# Side-chain replacements in a nanobody against a Gammaproteobacteria lipoprotein

The target was a lipoprotein from Gammaproteobacteria.

Target sequence: MKKLLAVCVIGLASFLSGCGDDGIYGSYVNKQYGVKLDVQKDVIKFRDSVFTVKEWDESKKPVYIARTQNKDLGSWTFKIEKVKQGVVYQGAVFEKD

Starting nanobody, numbered sequentially along the chain: QVQLVETGGGLVQPGGSLRLSCAASGFTFSNYSFGWARQVPGKGLEWVSYIADDGQSMYQSSVKGRFTISRDNAKSTVYLQMNSLKPEDTAVYYCARGLLNFPSGIDLSDYDYWGQGTQVTVSS

The two are predicted to dock like this:
């Protein structure tokens, strides 16, 4: 009885932490064009450009909004939607790599 | 069929202004990003500016602060407002549609359809 409760609590905690949202961080590729999107807490890499993340807004899940800065290109806001196969960015599907 | 038509080019004195328009048809305009590029005489084609589907924009360093890209989704039109024009801005200006809606439009291979261009001449 008490071992089942401990397993359920541990399993439920693991399940809840993994089940509701895998997080946005990862490496993704649009397979049609071979375009890569790498999302990290402090950096977003898109193709050959590197964007330093200044702030994440996660209040509108499954959409994640990153306010970023690039030395050459200036400020850019990424709006990335988490989906089952990866993410959607600017209307294109990027599958987890 | 995808069509992009640039207008608004012409002859202007240094320090003057022009507004280029790019009328788009044959696709759902609001789903796409757009860019401007220019062909300077004796040089290759160079990227000028980019606008995403949500209106965020980027500029080449030599035009930043002088040029403004904008879009009007209701009119299916992209604009390039060019202020403080210099003789170095003399070129044929092309409007282009992005292959994907993404922020790094500085690579010309990111564009799948191009207009025929409009001549801008800045001469004293």
């Amino acid at each position: 009885m008490k071992k089942l409760l401990a397993v359920c609590v541990i399993g439920l905690a693991s399940f809840l932490s993994g089940c509701g949202d895998d997080g946005i961080y990862g490496s993704y590729v649009n397979k049609q064009y071979g375009v890569k999107l790498d999302v990290q807490k402090d950096v977003i890499k898109f193709r050959d450009s590197v964007f330093t993340v200044k702030e994440w807004d996660e209040s509108k899940k499954p959409v994640y909004i990153a306010r970023t800065q690039n030395k050459d290109l200036g400020s850019w806001t990424f709006k990335i939607e988490k989906v089952k196969q990866g993410v959607v960015y600017q209307g294109a599907v990027f599958e987890k790599d | 069929q995808v069509q992009l038509v640039e207008t608004g080019g012409g002859l202007v004195q240094p320090g003057g202004s022009l507004r280029l328009s790019c009328a788009a048809s044959g696709f759902t305009f609001s789903n796409y990003s757009f860019g401007w590029a220019r062909q300077v005489p004796g040089k290759g084609l160079e990227w000028v500016s980019y606008i995403a589907d949500d209106g965020q924009s980027m500029y080449q360093s030599s035009v930043k602060g002088r040029f403004t890209i904008s879009r009007d989704n209701a009119k299916s039109t992209v604009y390039l407002q060019m202020n403080s024009l210099k003789p170095e801005d003399t070129a044929v200006y092309y409007c282009a549609r992005g292959l994907l809606n993404f922020p790094s439009g500085i690579d010309l291979s990111d564009y799948d359809y191009w207009g025929q261009g409009t001549q801008v001449t800045v001469s004293s």

Every structure and binding change here was predicted by computer, and none was measured in the lab.

## Step 1: I106T

The I106T mutant was classed as roughly neutral for predicted affinity. In the binder's CDR3, isoleucine only grazed target L73, while threonine settled against it. The closer contact brought no clear benefit, so the starting design remained the reference.

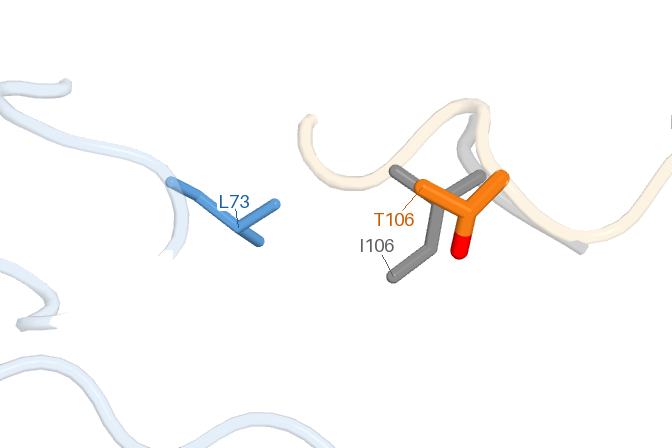
I106T beside target L73, with the old side chain gray, the new one orange and the target blue. The close-ups each come from a single predicted structure, whose polar contacts are dashed; a bond that most other predictions lack is treated as absent in the text.

## Step 2: F102W

The F102W variant was predicted to engage the target about as strongly as the reference. This CDR3 phenylalanine lay against target F46 and Y89, whereas tryptophan met target Y33 and V35. One hydrophobic patch apparently substituted for another, and the reference kept F102.

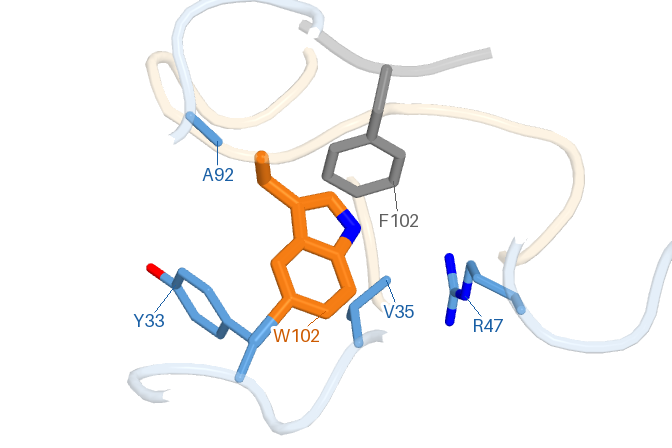
F102W with target Y33, V35, R47 and A92, the old binder overlaid on the new pose.

## Step 3: D110I

With D110I applied, modelled binding weakened. The CDR3 aspartate had formed a salt bridge with target R47, which isoleucine cannot do. Losing that charge pair was the likely cause, although the variant could not be placed reliably. D110 stayed.

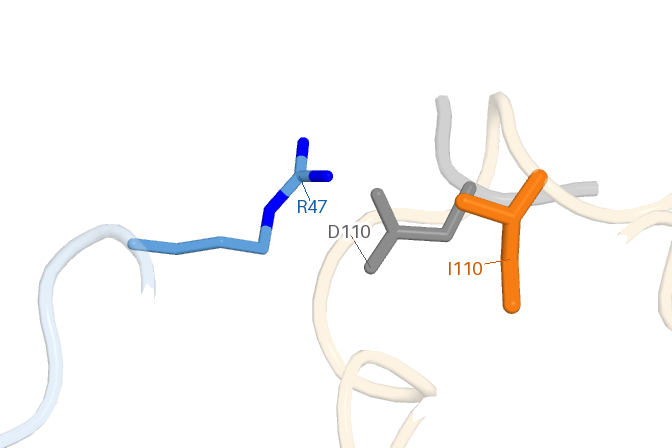
D110I beside target R47.

## Step 4: Q56Y

Next came Q56Y, which hurt predicted binding. In CDR2, glutamine rested against target W76 and T77 and hydrogen-bonded to the T77 backbone. The variant's pose was uncertain, but a rigid ring would plausibly struggle to reproduce that bond. The replacement was dropped.

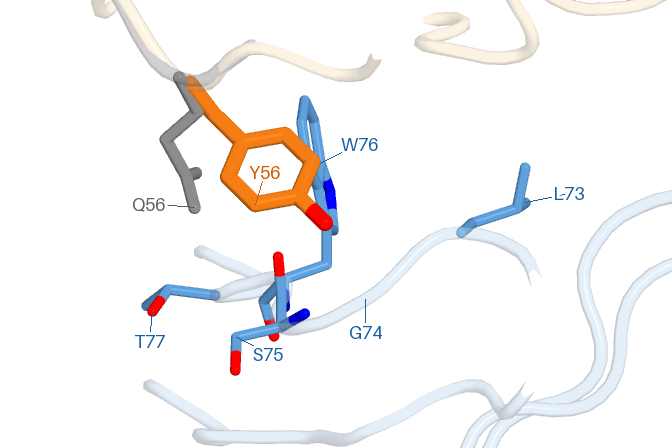
Q56Y overlaid on the earlier pose, with target L73 through T77.

## Step 5: S33D

S33D came out as strongly affinity-enhancing in the prediction. The CDR1 serine had no stable partner, whereas aspartate hydrogen-bonded to target Q90, whose amide is a good donor for a carboxylate.

Binder Y50 also gained a hydrogen bond to Q90, while binder L99 and D107 settled against target Y33 and R47, respectively. One new polar anchor may therefore have seated all three loops better. This variant became the reference.

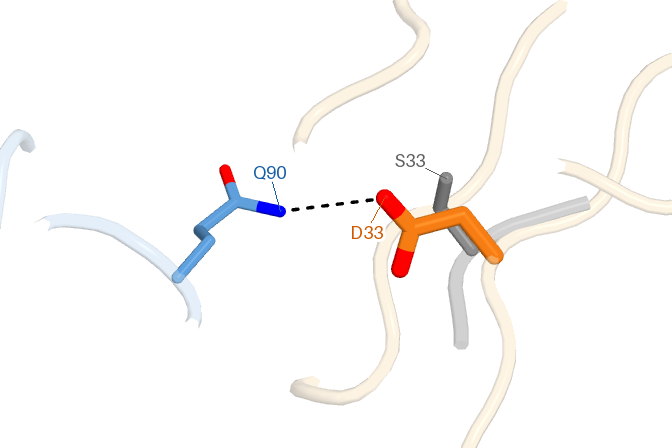
S33D beside target Q90.

## Step 6: Y50R

The Y50R variant was modelled as binding far less strongly than the reference. The CDR2 tyrosine had done two jobs, leaning on target W76 and hydrogen-bonding to target Q90. Arginine gave no dependable pose, and probably could not match that combination of ring and hydroxyl. Y50 was retained.

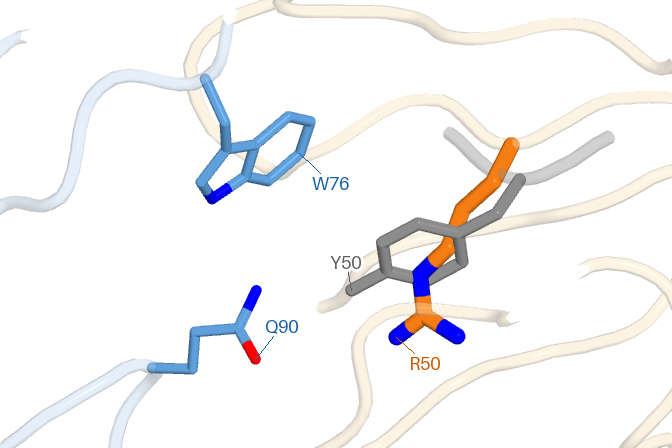
Y50R with target W76 and Q90.

## Step 7: Q56L

When Q56L was applied, predicted binding fell sharply, so the reference kept Q56. Leucine might cover target W76 and T77 as glutamine did, but its side chain cannot bond to the T77 backbone. Its placement was unresolved, as with tyrosine. Both results suggested that hydrophobic contact alone was insufficient at this CDR2 position.

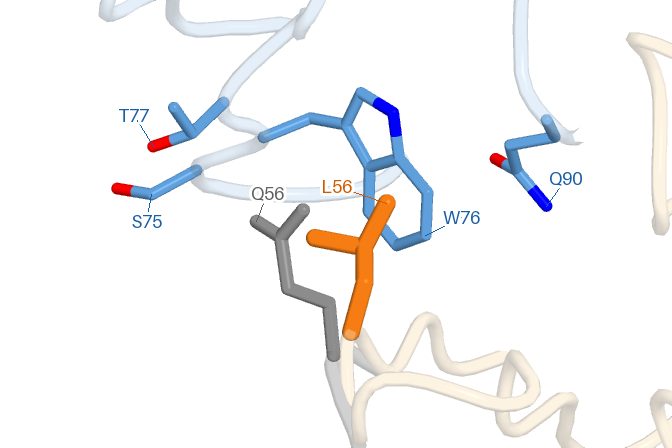
Q56L overlaid on the earlier pose, with target S75, W76, T77 and Q90.

## Step 8: M58L

Consider M58L, which helped predicted binding. The CDR2 methionine touched target F51, L73 and W76. Leucine kept L73 and W76, and binder K64 lost a hydrogen bond to the target D72 backbone. These contacts did not explain the gain, though a less flexible side chain may cost less to hold in place. The reference now carried S33D/M58L.

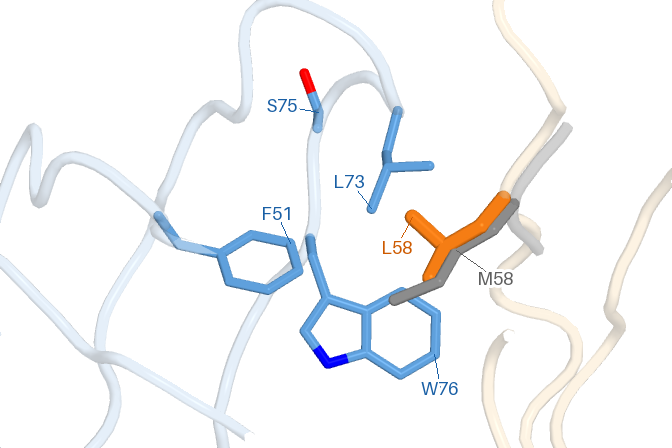
M58L among target F51, L73, S75 and W76.

## Step 9: F102R

The F102R mutant was computed to be affinity-reducing. In the current reference, binder F102 nestled among target N30, Y33, V35 and A92, with a main-chain hydrogen bond to target Q90. Arginine kept only Y33 and brought its positive charge near target R47, while binder D33 lost its bond to Q90. Poorer packing and repulsion probably outweighed a few new contacts from binder K64 and P103. F102 stayed.

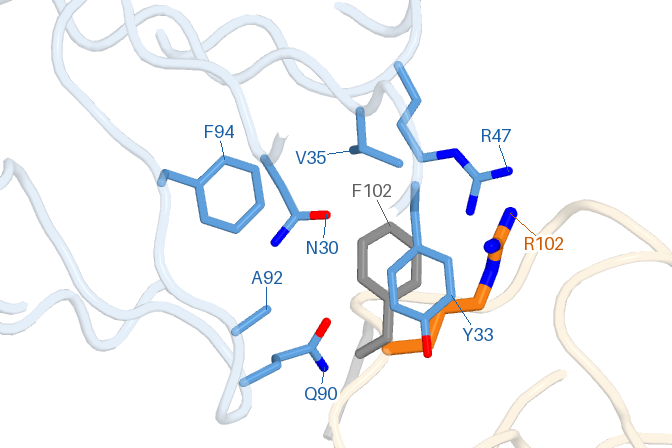
F102R with target N30, Y33, V35, R47, Q90 and A92.

## Step 10: N101G

The N101G variant was predicted to hold the target much more weakly than the reference and was set aside. The CDR3 asparagine sat against target G91, while glycine only skimmed target Q90, G91 and A92. That small contact loss hardly accounted for so large a drop. Glycine may also have loosened the loop.

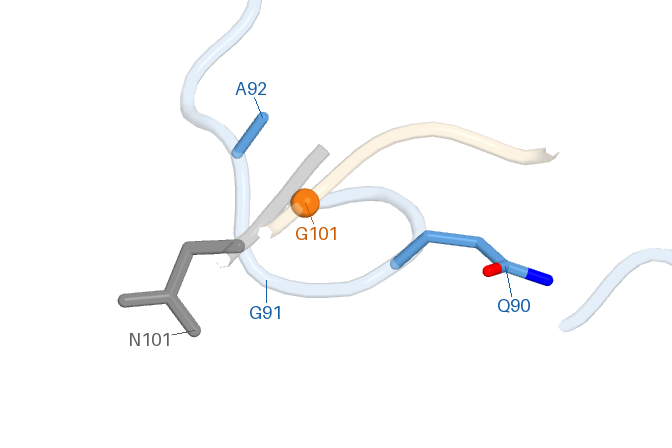
N101G beside target Q90, G91 and A92.

## Step 11: S57M

With S57M in place, modelled binding was essentially unchanged. The CDR2 serine brushed target S75 and W76, and methionine likewise hardly reached W76. Binder K64 gained a hydrogen bond to the target L73 backbone, while binder A52 lost contact with W76. The position seemed peripheral, and the reference stood.

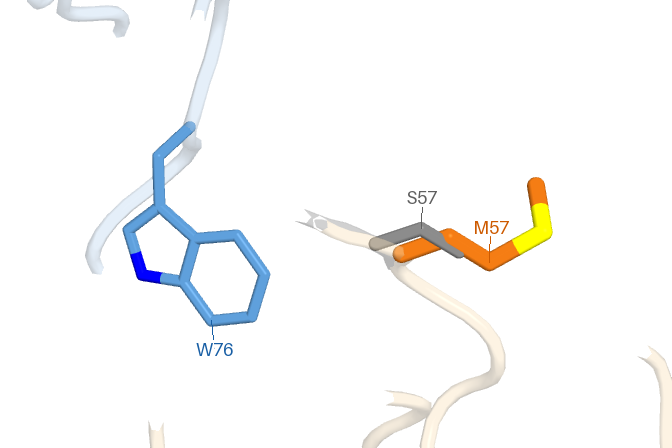
S57M beside target W76.

## Step 12: D33N

Now take D33N, which badly hurt predicted binding. Asparagine is nearly the same size as aspartate, yet the CDR1 hydrogen bond to target Q90 gave way to a glancing contact. Since serine had also lacked that bond, the site appeared to need the stronger acceptor that a carboxylate provides. D33 was kept.

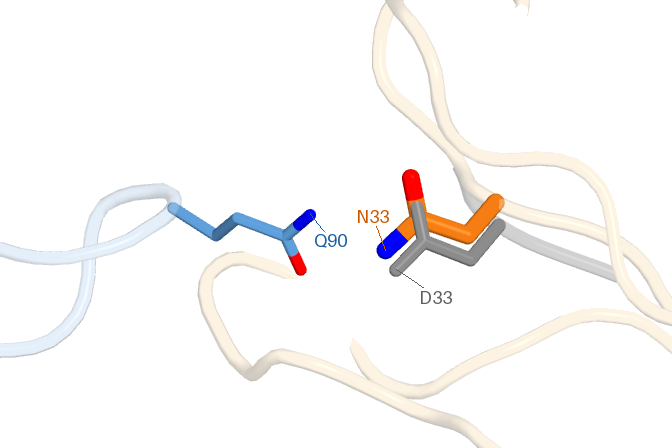
D33N beside target Q90.

## Step 13: P103L

P103L was classed as severely reducing predicted affinity. The CDR3 proline fitted against target F46, Y89 and Q90, whereas leucine made only marginal contact with target F46, R47 and Q90. Binder D33 and Y50 both lost their bonds to Q90, and binder L99 left target Y33. Proline's compact, rigid ring probably supported the surrounding interface, and it stayed.

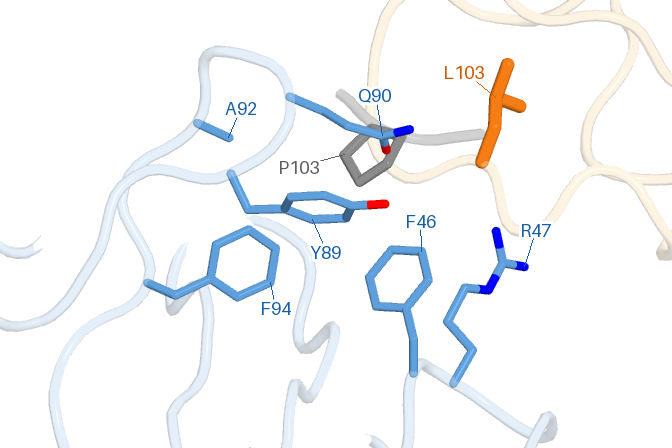
P103L with target F46, R47, Y89 and Q90.

## Step 14: A52F

The A52F variant was expected to bind far more weakly than the reference and was discarded. The methyl group of this CDR2 alanine lay directly against target W76. No trustworthy pose emerged for phenylalanine, but crowding was a reasonable inference.

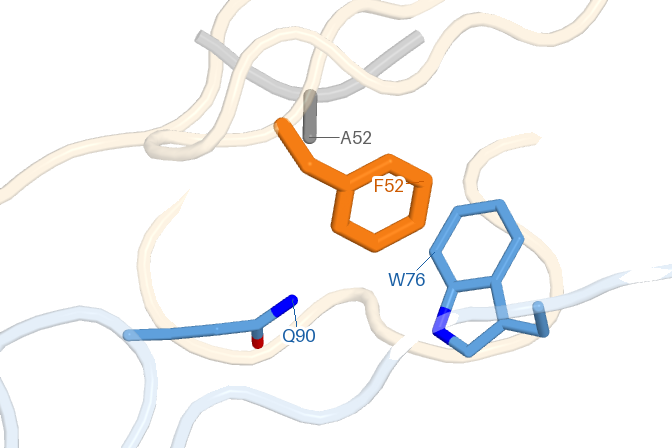
A52F with target W76 and Q90.

## Step 15: Y59R

When Y59R was applied, predicted binding strengthened. The CDR2 tyrosine had scarcely reached target D72 and L73. Arginine hydrogen-bonded to the D72 backbone, and its own main chain bonded to that of L73.

Binder S61 also met D72 through packing and a main-chain bond, and binder L58 reached target F51. The benefit thus seemed to come from a closer fit along the target backbone, as no salt bridge to D72 appeared. S33D/M58L/Y59R became the reference.

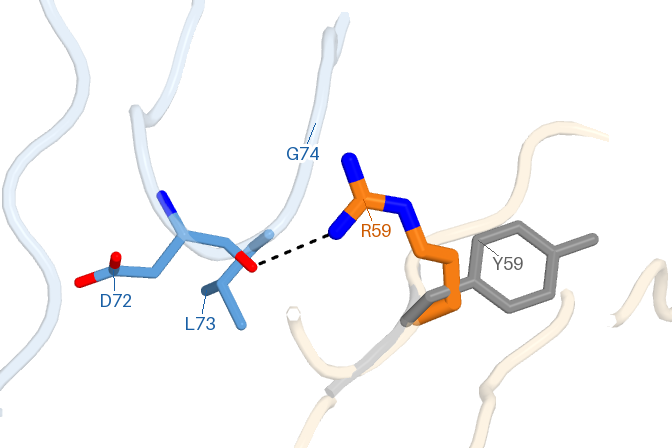
Y59R beside target D72, L73 and G74.

## Step 16: P103Y

Turning to P103Y, this replacement greatly harmed modelled binding. Tyrosine traded proline's fit against target F46, Y89 and Q90 for faint contacts. Binder D33 and Y50 again lost Q90, and binder L58 lost target F51. An aromatic ring evidently could not stand in for proline's shape either, so P103 remained.

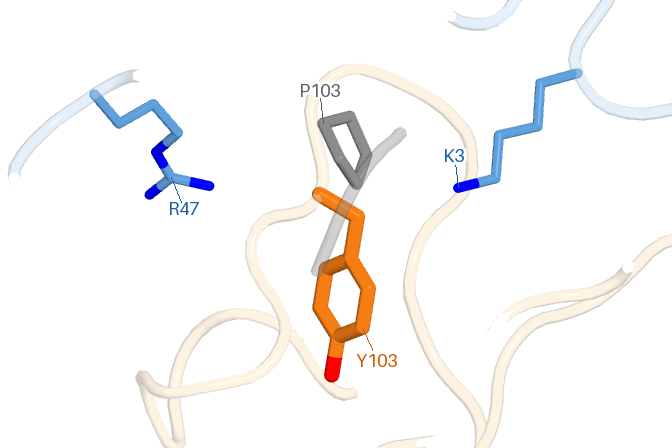
P103Y with target K3 and R47, the old binder overlaid on the new pose.

## Step 17: A52Y

The A52Y mutant was computed to be strongly affinity-reducing. Like phenylalanine, tyrosine left the complex without a reliable pose. This supported the idea that the space beside target W76 suited alanine and was too tight for a ring. The reference was unchanged.

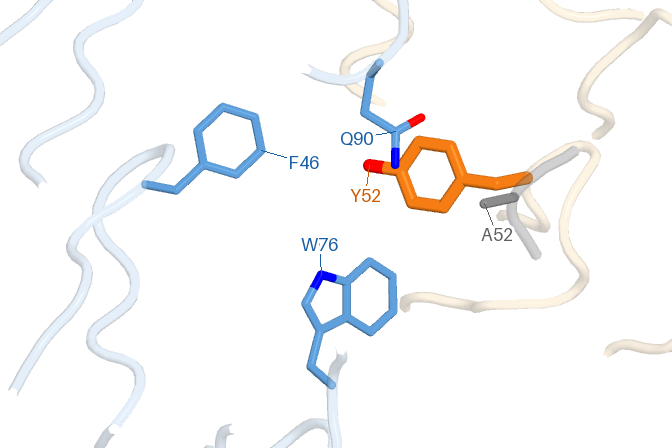
A52Y with target F46, W76 and Q90.

## Step 18: F102V

The F102V variant was predicted to engage the target less strongly than the reference. Valine retained target Y33 but gave up target N30, V35 and A92 and the main-chain bond to target Q90. Binder R59, P103 and S104 gained contacts, while binder D33, L58 and L99 lost some. With tryptophan tolerated earlier and arginine disfavored, the position seemed to prefer a large aromatic. F102 was kept.

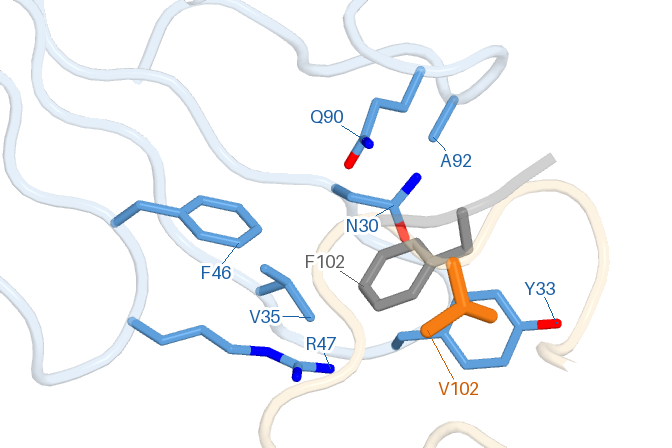
F102V with target N30, Y33, V35, F46, Q90 and A92.

## The resulting design and what the predictions favored

The best design of the series was S33D/M58L/Y59R, whose predicted binding ranked far above that of the start.

Final sequence: QVQLVETGGGLVQPGGSLRLSCAASGFTFSNYDFGWARQVPGKGLEWVSYIADDGQSLRQSSVKGRFTISRDNAKSTVYLQMNSLKPEDTAVYYCARGLLNFPSGIDLSDYDYWGQGTQVTVSS

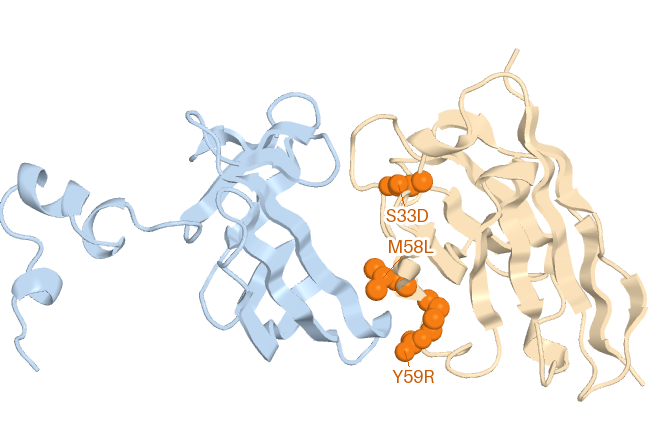
The whole complex, with the target pale blue, the binder pale orange and the S33D/M58L/Y59R side chains as orange spheres.

Around target Q90, the predictions favored a carboxylate at binder position 33 and tyrosine at 50 as hydrogen-bond partners. In CDR3, they favored asparagine over glycine at 101, a large aromatic at 102, and proline at 103 against target F46 and Y89.

Along target D72 to T77, the preferred binder had a small alanine at 52, a hydrogen-bonding glutamine at 56, leucine at 58 and arginine at 59. Acidic binder residues met the target's positive charges, with D54 facing K79 and D107 and D110 facing R47, although only D110 was tested.

The replacements to avoid, according to the predictions, were rings at binder position 52, hydrophobic side chains at 56 or 110, arginine at 50 or 102, valine at 102, neutral residues at 33, and bulkier substitutes for P103.